Student: The target is a type II toxin-antitoxin system HicB family antitoxin from Hyphomicrobiales, possibly just one domain of it: MIAMPHVYALVHEERGSFGISFPDFPGCISGGHTLDEAIRRGAKALNFHVAGMVEGGERLPTLRSLDELRADAEFVESLDGGDLALVKFGIPDRCRG

The starting nanobody, numbered sequentially along its chain, is: QVQLQESGGGLVQAGGSLRLSCAASGNSISDLDMGWYRQAPGKEREFVAGIVDEFPSYADSVKGRFTISRDNAKNTVYLQMNSLKPEDTAVYYCAARGDSSVSLYWGQGTQVTVSS

Predicted structure:
Amino acid sequence: MIAMPHVYALVHEERGSFGISFPDFPGCISGGHTLDEAIRRGAKALNFHVAGMVEGGERLPTLRSLDELRADAEFVESLDGGDLALVKFGIPDRCRG
Amino acid sequence: QVQLQESGGGLVQAGGSLRLSCAASGNSISDLDMGWYRQAPGKEREFVAGIVDEFPSYADSVKGRFTISRDNAKNTVYLQMNSLKPEDTAVYYCAARGDSSVSLYWGQGTQVTVSS
Repeated sequence: MIAMPHVYALVHEERGSFGISFPDFPGCISGGHTLDEAIRRGAKALNFHVAGMVEGGERLPTLRSLDELRADAEFVESLDGGDLALVKFGIPDRCRG
Repeated sequence: QVQLQESGGGLVQAGGSLRLSCAASGNSISDLDMGWYRQAPGKEREFVAGIVDEFPSYADSVKGRFTISRDNAKNTVYLQMNSLKPEDTAVYYCAARGDSSVSLYWGQGTQVTVSS
């Protein structure tokens, strides 16, 4: 069974394409030529990142609410000129045996 | 079944460089998400770098020093590690995931030791 929560992502347009990053998963980034492509590729990158964290025994970060993110000065600075997206992703179940 | 073979680890002085290789068999790496993880003694295995749909991602601790790349013709993923620090000492594992798989394939690991 795989849980499918949502997490906030930052989306920025750069030189005719789109970048996406995840404040609660530092270093997880992706992009695309369209907004839809950047979100889809971002979700795929996040799914790979999270699967590796779970299998490696790392604890997943707390998925912050928008209010919690807005209290983070680094997030507020990063949001400048960009947009928020809410991205669904999967968390593998480690109880399989 | 995907099989992964890491190589390129070793002993290096701080400030030095190494390039790790991960040769894949059983599937084309063009169909895989691939990445590198590391585990230092007494610590959990942690994400280092990944490459998904040609987009690389890096842990903050290695950003600007490490570069992940792939060579589809050799079916191999690389991790170029520059400006190495003693804190980078770990066993480095290659990982891969296919589109339909929930779990990852892991290599056996290669030791990287950075001395001062």

Tutor: All structures and binding outcomes here are computed, not measured.

Student: What does P56->W + L104->Y do, in CDR2 and CDR3?

Tutor: Computed binding goes down sharply. P56 only grazes target I29, whereas L104 lies against the target's helical F48, A51 and E55, with a backbone hydrogen bond to E55. The variant has no reliable placement, so either bulky ring could be responsible. The starting design remains the current lead.

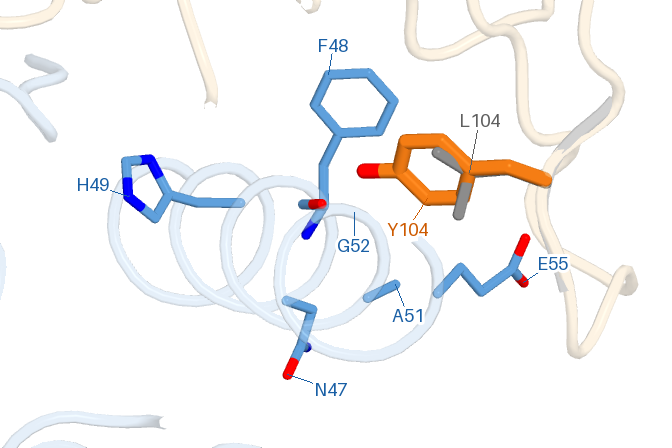
L104->Y laid onto the earlier pose near target F48, A51 and E55, with the old side chain gray, the new one orange and target residues blue. In every panel, a dashed line is a polar contact in that particular model; the discussion ignores those that don't recur across predictions.

Student: And V52->L + Y58->L, both in CDR2?

Tutor: This is a far poorer predicted binder, so neither substitution stays. V52 nestles against target K44, A45 and F48, and Y58 forms a backbone-to-backbone hydrogen bond with target G27. The model cannot dock the variant with confidence. Leucine may be too long for valine's space, though the pair leaves that open.

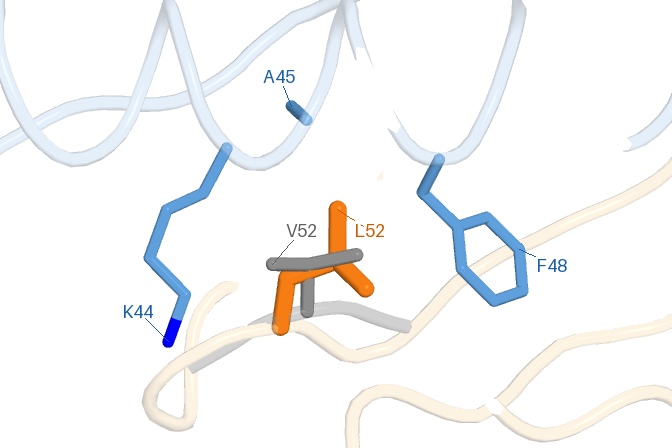
V52->L beside target K44, A45 and F48.

Student: What about R97->Q + V102->L in CDR3?

Tutor: Computed binding goes up, and this becomes the current lead. Like the arginine, Q97 rests on target F48, but its hydrogen bond goes to the backbone of F48 instead of N47. V102 hardly reaches the target, while L102 meets its N47, G90, I91 and P92. Added hydrophobic burial could help, as could removing a positive charge near target K44; the credit cannot be divided.

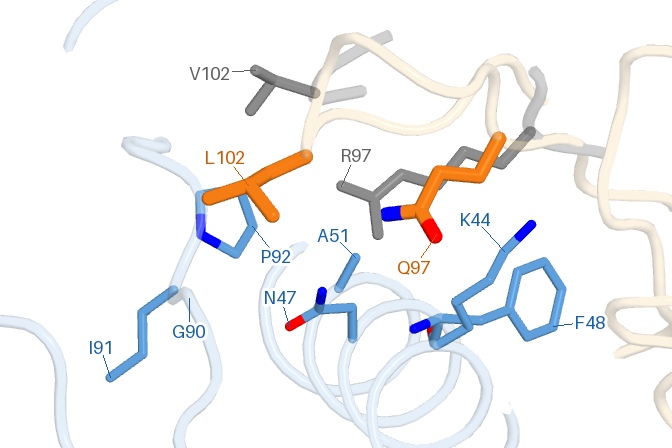
R97->Q + V102->L among target N47, F48, G90, I91 and P92.

Student: How does D53->Y + Q97->I, in CDR2 and CDR3, compare?

Tutor: It is much less likely to bind, by the model, and is dropped. In the current lead, D53 forms a salt bridge with target R40 and lies along R41 and K44. Tyrosine lacks that charge, and isoleucine lacks the amide Q97 offers the target's backbone. Either loss might matter, but no dependable pose emerges to show which.

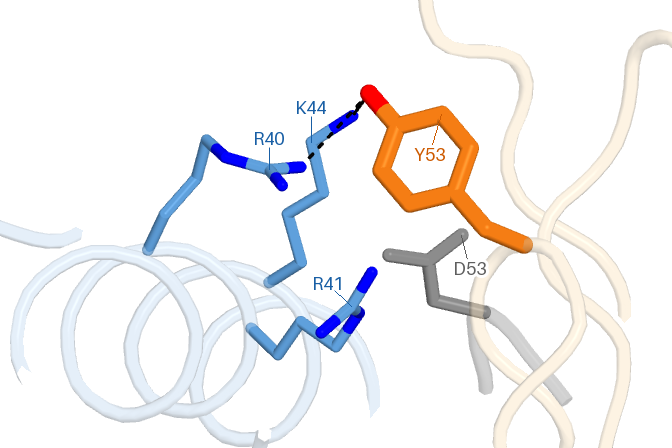
D53->Y near target R40, R41 and K44.

Student: What happens with D33->P in CDR1?

Tutor: It is expected to be a stronger binder and takes over as the current lead. The aspartate's salt bridge to target K44 gives way to proline contact with target F48. Binder F55 also reaches target G32, and Q97 adds a hydrogen bond to the target's N47 backbone. A compact, nonpolar ring seems to suit the surface by F48, and may also stiffen the loop.

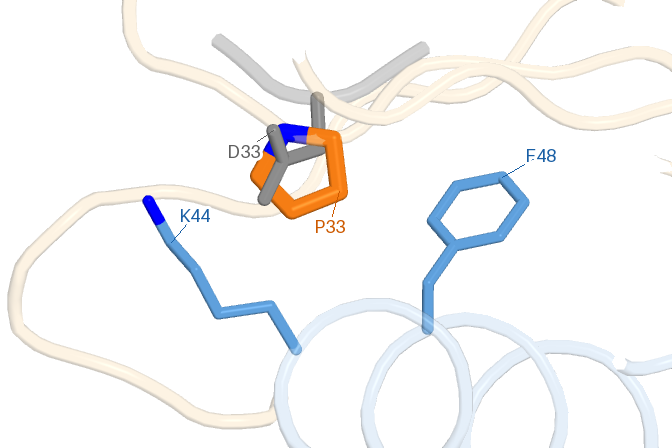
D33->P beside target K44 and F48.

Student: And M34->F, next door?

Tutor: Computed binding goes down, so methionine stays. Both side chains only brush target F48, and the contacts don't explain the decline. This position usually points into a nanobody's core, where a rigid ring might fit poorly.

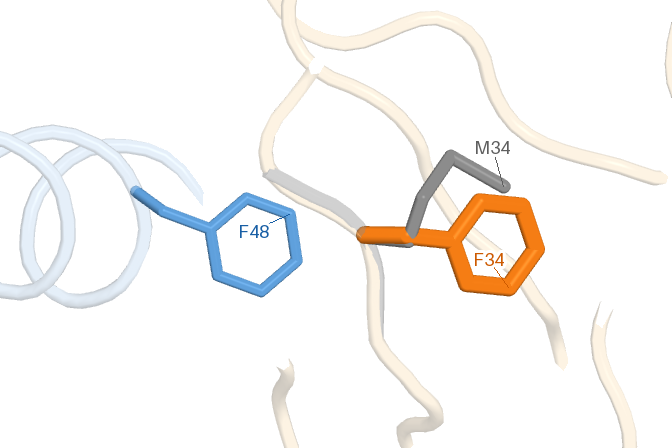
M34->F near target F48.

Student: What does S57->G do in CDR2?

Tutor: It gives a better predicted binder, now the current lead. Serine rests against target I29, while glycine only skims I29 and G27. Binder F47, in the framework, gains contact with target G27, so removing the side chain perhaps lets the surfaces settle together.

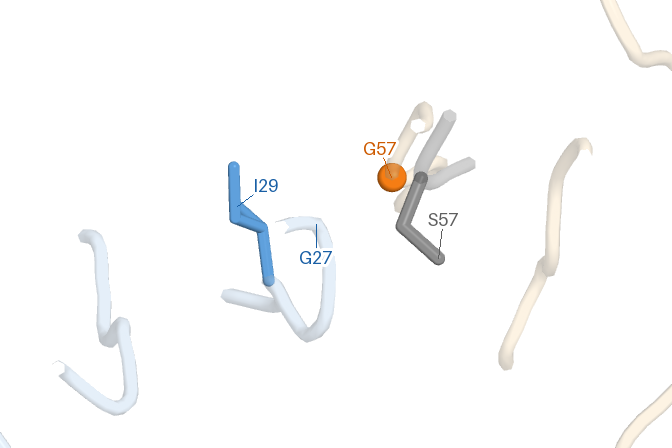
S57->G near target G27 and I29.

Student: How about F55->W in CDR2 + A95->Y in CDR3?

Tutor: The pair is expected to be a weaker binder and is set aside. F55 covers the target's S30, G31 and G32 strand and R41. Tryptophan keeps S30 and G31 but trades the others for G19 and I29. Y95 retains alanine's contact with target F48 and adds G52, while binder Y37 changes hydrogen-bond partners. The larger rings may disturb an already close fit.

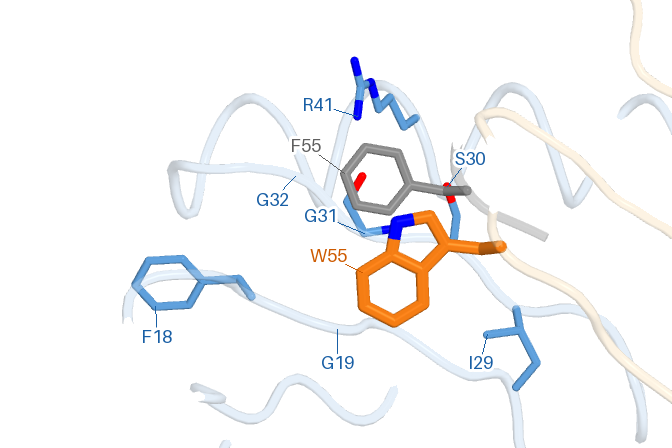
F55->W beside target G19, I29, S30, G31, G32 and R41.

Student: And P56->Y alone, in CDR2?

Tutor: Computed binding falls steeply, and proline stays. Either residue makes only glancing contact with target I29, yet binder Y37 loses its hydrogen bonds to the backbone of target H49 and M53. Proline may hold CDR2 in a useful shape, which would also fit the result with tryptophan here.

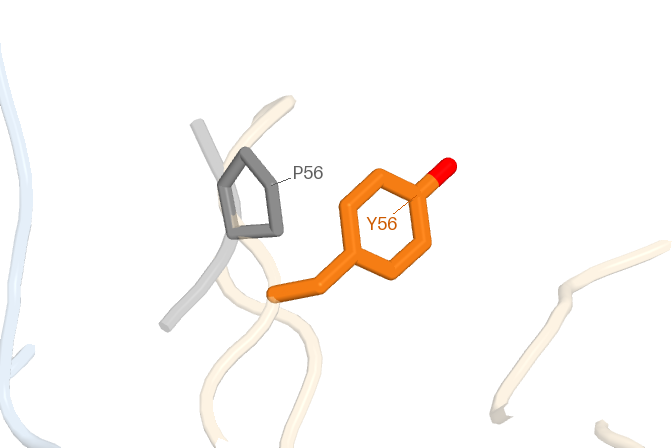
P56->Y, with no target residue close enough to be drawn.

Student: What does Y58->L do by itself?

Tutor: Computed binding is essentially unchanged, and the current lead keeps tyrosine. Both residues just skim target G27. This points toward V52->L as the trouble in the earlier pair, although the surrounding design has since changed.

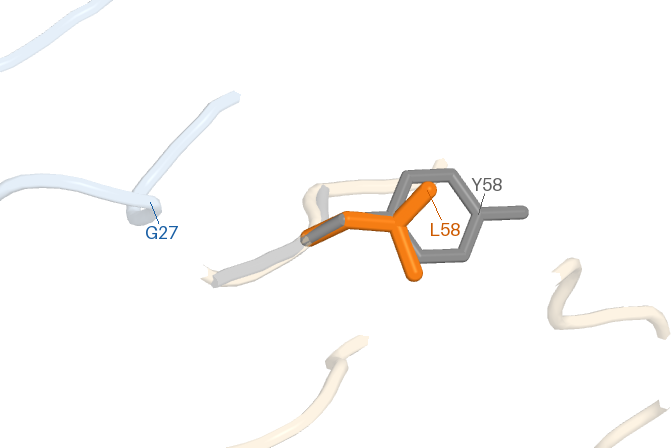
Y58->L near target G27.

Student: What about M34->W in CDR1 + E54->N in CDR2?

Tutor: The variant is a poorer predicted binder and is not kept. W34, like methionine, scarcely meets target F48, and N54 loses glutamate's faint contact with target H33. Crowding at 34 would agree with the phenylalanine result, but the lost charge may contribute too.

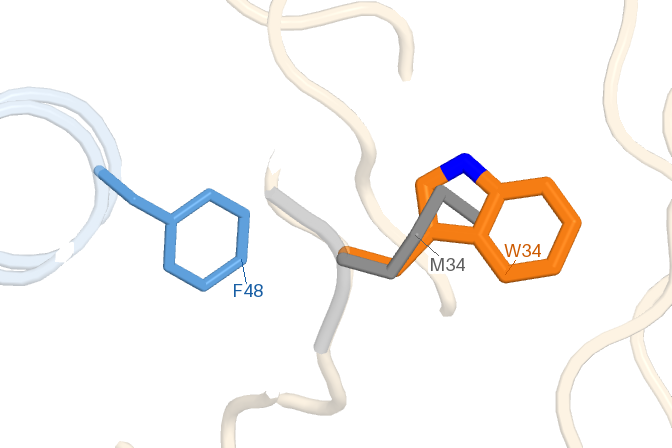
M34->W near target F48.

Student: And P33->Y + M34->L, both in CDR1?

Tutor: By the model, it is far less likely to bind, so the current lead stands. Y33 leans on target K44 instead of F48, L34 stays marginal to F48, and binder Y37 loses its hydrogen bond to the target's M53 backbone. Giving up proline's fit is a plausible cause, though leucine cannot be cleared.

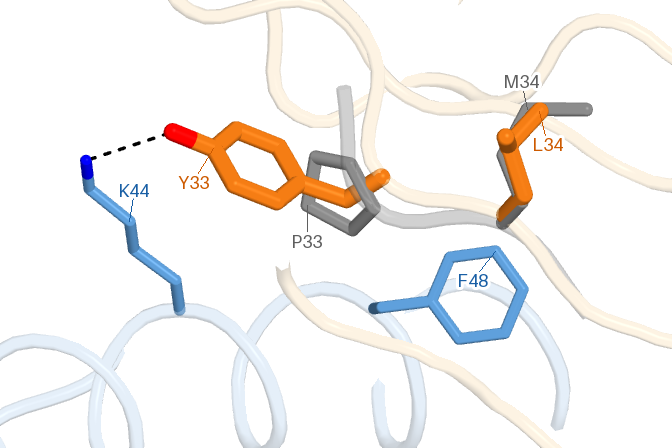
P33->Y + M34->L near target K44 and F48.

Student: How does M34->V fare?

Tutor: It is about as likely to bind, by the model, and methionine is retained. Valine has the same faint contact with target F48. The position appears to accept a small aliphatic residue more readily than an aromatic one.

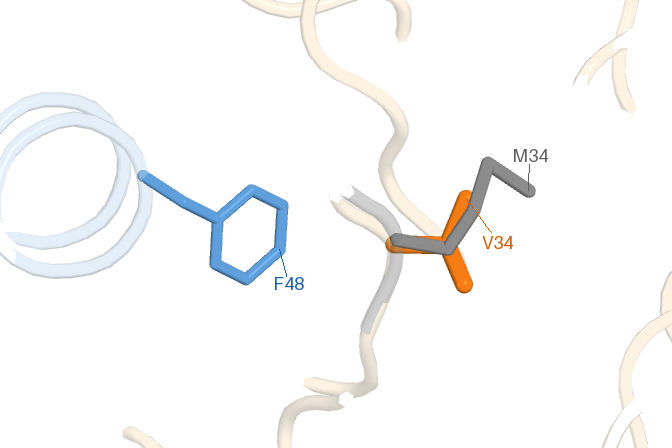
M34->V near target F48.

Student: What happens with G35->F, also in CDR1?

Tutor: It is expected to be a much weaker binder, and glycine stays. G35 sits just within reach of target F48. With phenylalanine, the nanobody takes a different pose, in which F35 grazes target G27. There is probably no room for a ring in the original arrangement.

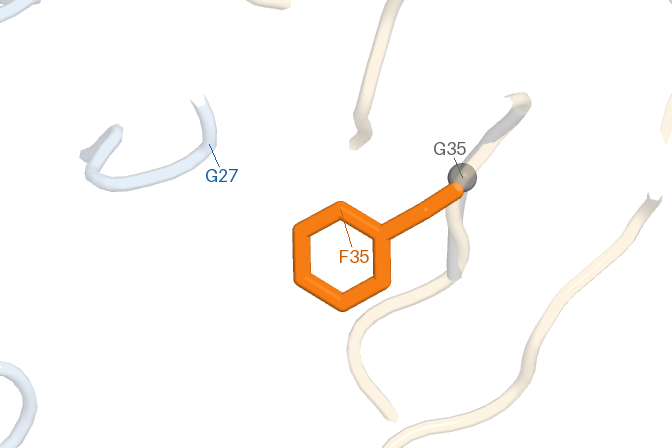
G35->F near target G27, with the old binder laid onto the new pose.

Student: And D53->E + F55->D in CDR2?

Tutor: Computed binding goes down, so neither is adopted. E53 still touches target R41 but loses the salt bridge D53 makes with it in the current lead. D55 picks up that bridge and hydrogen-bonds to the target's G31 backbone, but loses contact with G32. These polar gains may not repay the loss of an aromatic face over the strand.

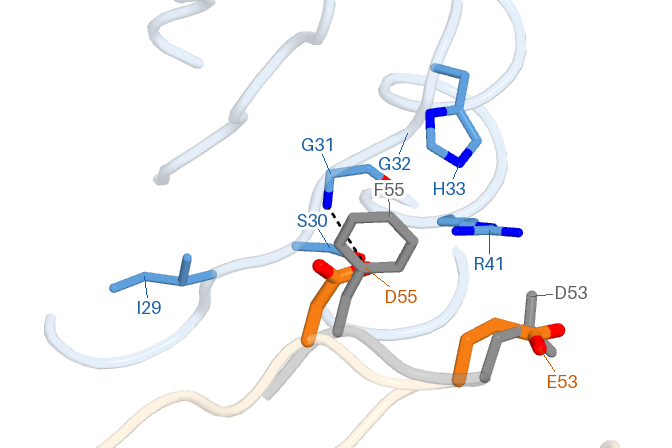
D53->E + F55->D beside target S30, G31, G32 and R41.

Student: What about D53->E in CDR2 + L104->A in CDR3?

Tutor: This is a far poorer predicted binder and is discarded. No trustworthy complex emerges. Alanine would remove most of leucine's cover over target F48, A51 and E55. Since the previous trial also has E53 and declines less, L104->A is the likelier cause, though it is not tested alone.

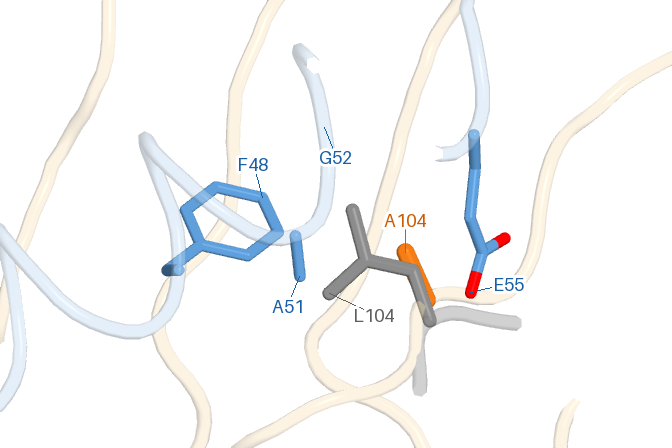
L104->A beside target F48, A51, G52 and E55.

Student: Which design comes out best overall?

Tutor: The current lead, carrying D33->P + S57->G + R97->Q + V102->L. It is a far better predicted binder than the start, with a confidently modelled interface: QVQLQESGGGLVQAGGSLRLSCAASGNSISDLPMGWYRQAPGKEREFVAGIVDEFPGYADSVKGRFTISRDNAKNTVYLQMNSLKPEDTAVYYCAAQGDSSLSLYWGQGTQVTVSS

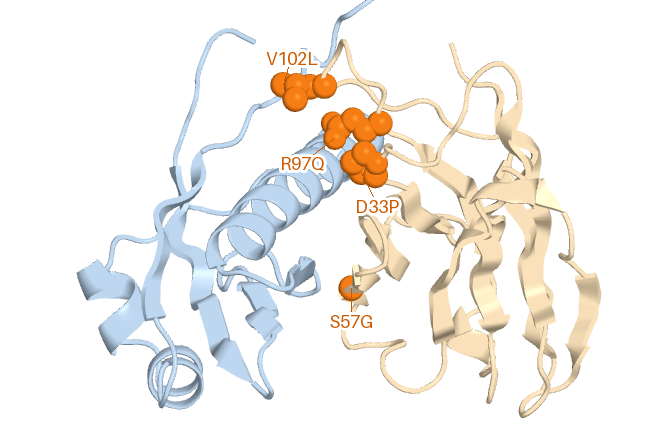
The final complex, with the target pale blue, the binder pale orange and side chains that differ from the start as orange spheres.

Student: So what does this target want from a binder?

Tutor: The predictions favor a close, largely nonpolar fit around target F48, supplied by binder P33, A95 and L104, with Q97's amide bonding to the helix backbone. Leucine at 102 extends the interface to the target's G90, I91 and P92 loop, although its benefit is seen only together with Q97.

In CDR2, they favor valine at 52 against the helix, aspartate at 53 facing target R41, phenylalanine at 55 over the strand, proline at 56 and glycine at 57. The framework also contributes, though it is never varied: binder Y37 and W106 hydrogen-bond to the target's helix, while F47 meets target G27 and H49.

The main thing to avoid is added bulk. Aromatic rings at 34, 35 and 56 each lower computed binding on their own, and pairs that introduce larger rings at 33, 53, 55, 95 or 104 also do poorly. Shrinking L104 looks risky too, whereas valine at 34 and leucine at 58 are tolerated. An extra salt bridge is no guarantee: at 33, the predictions prefer a compact nonpolar ring.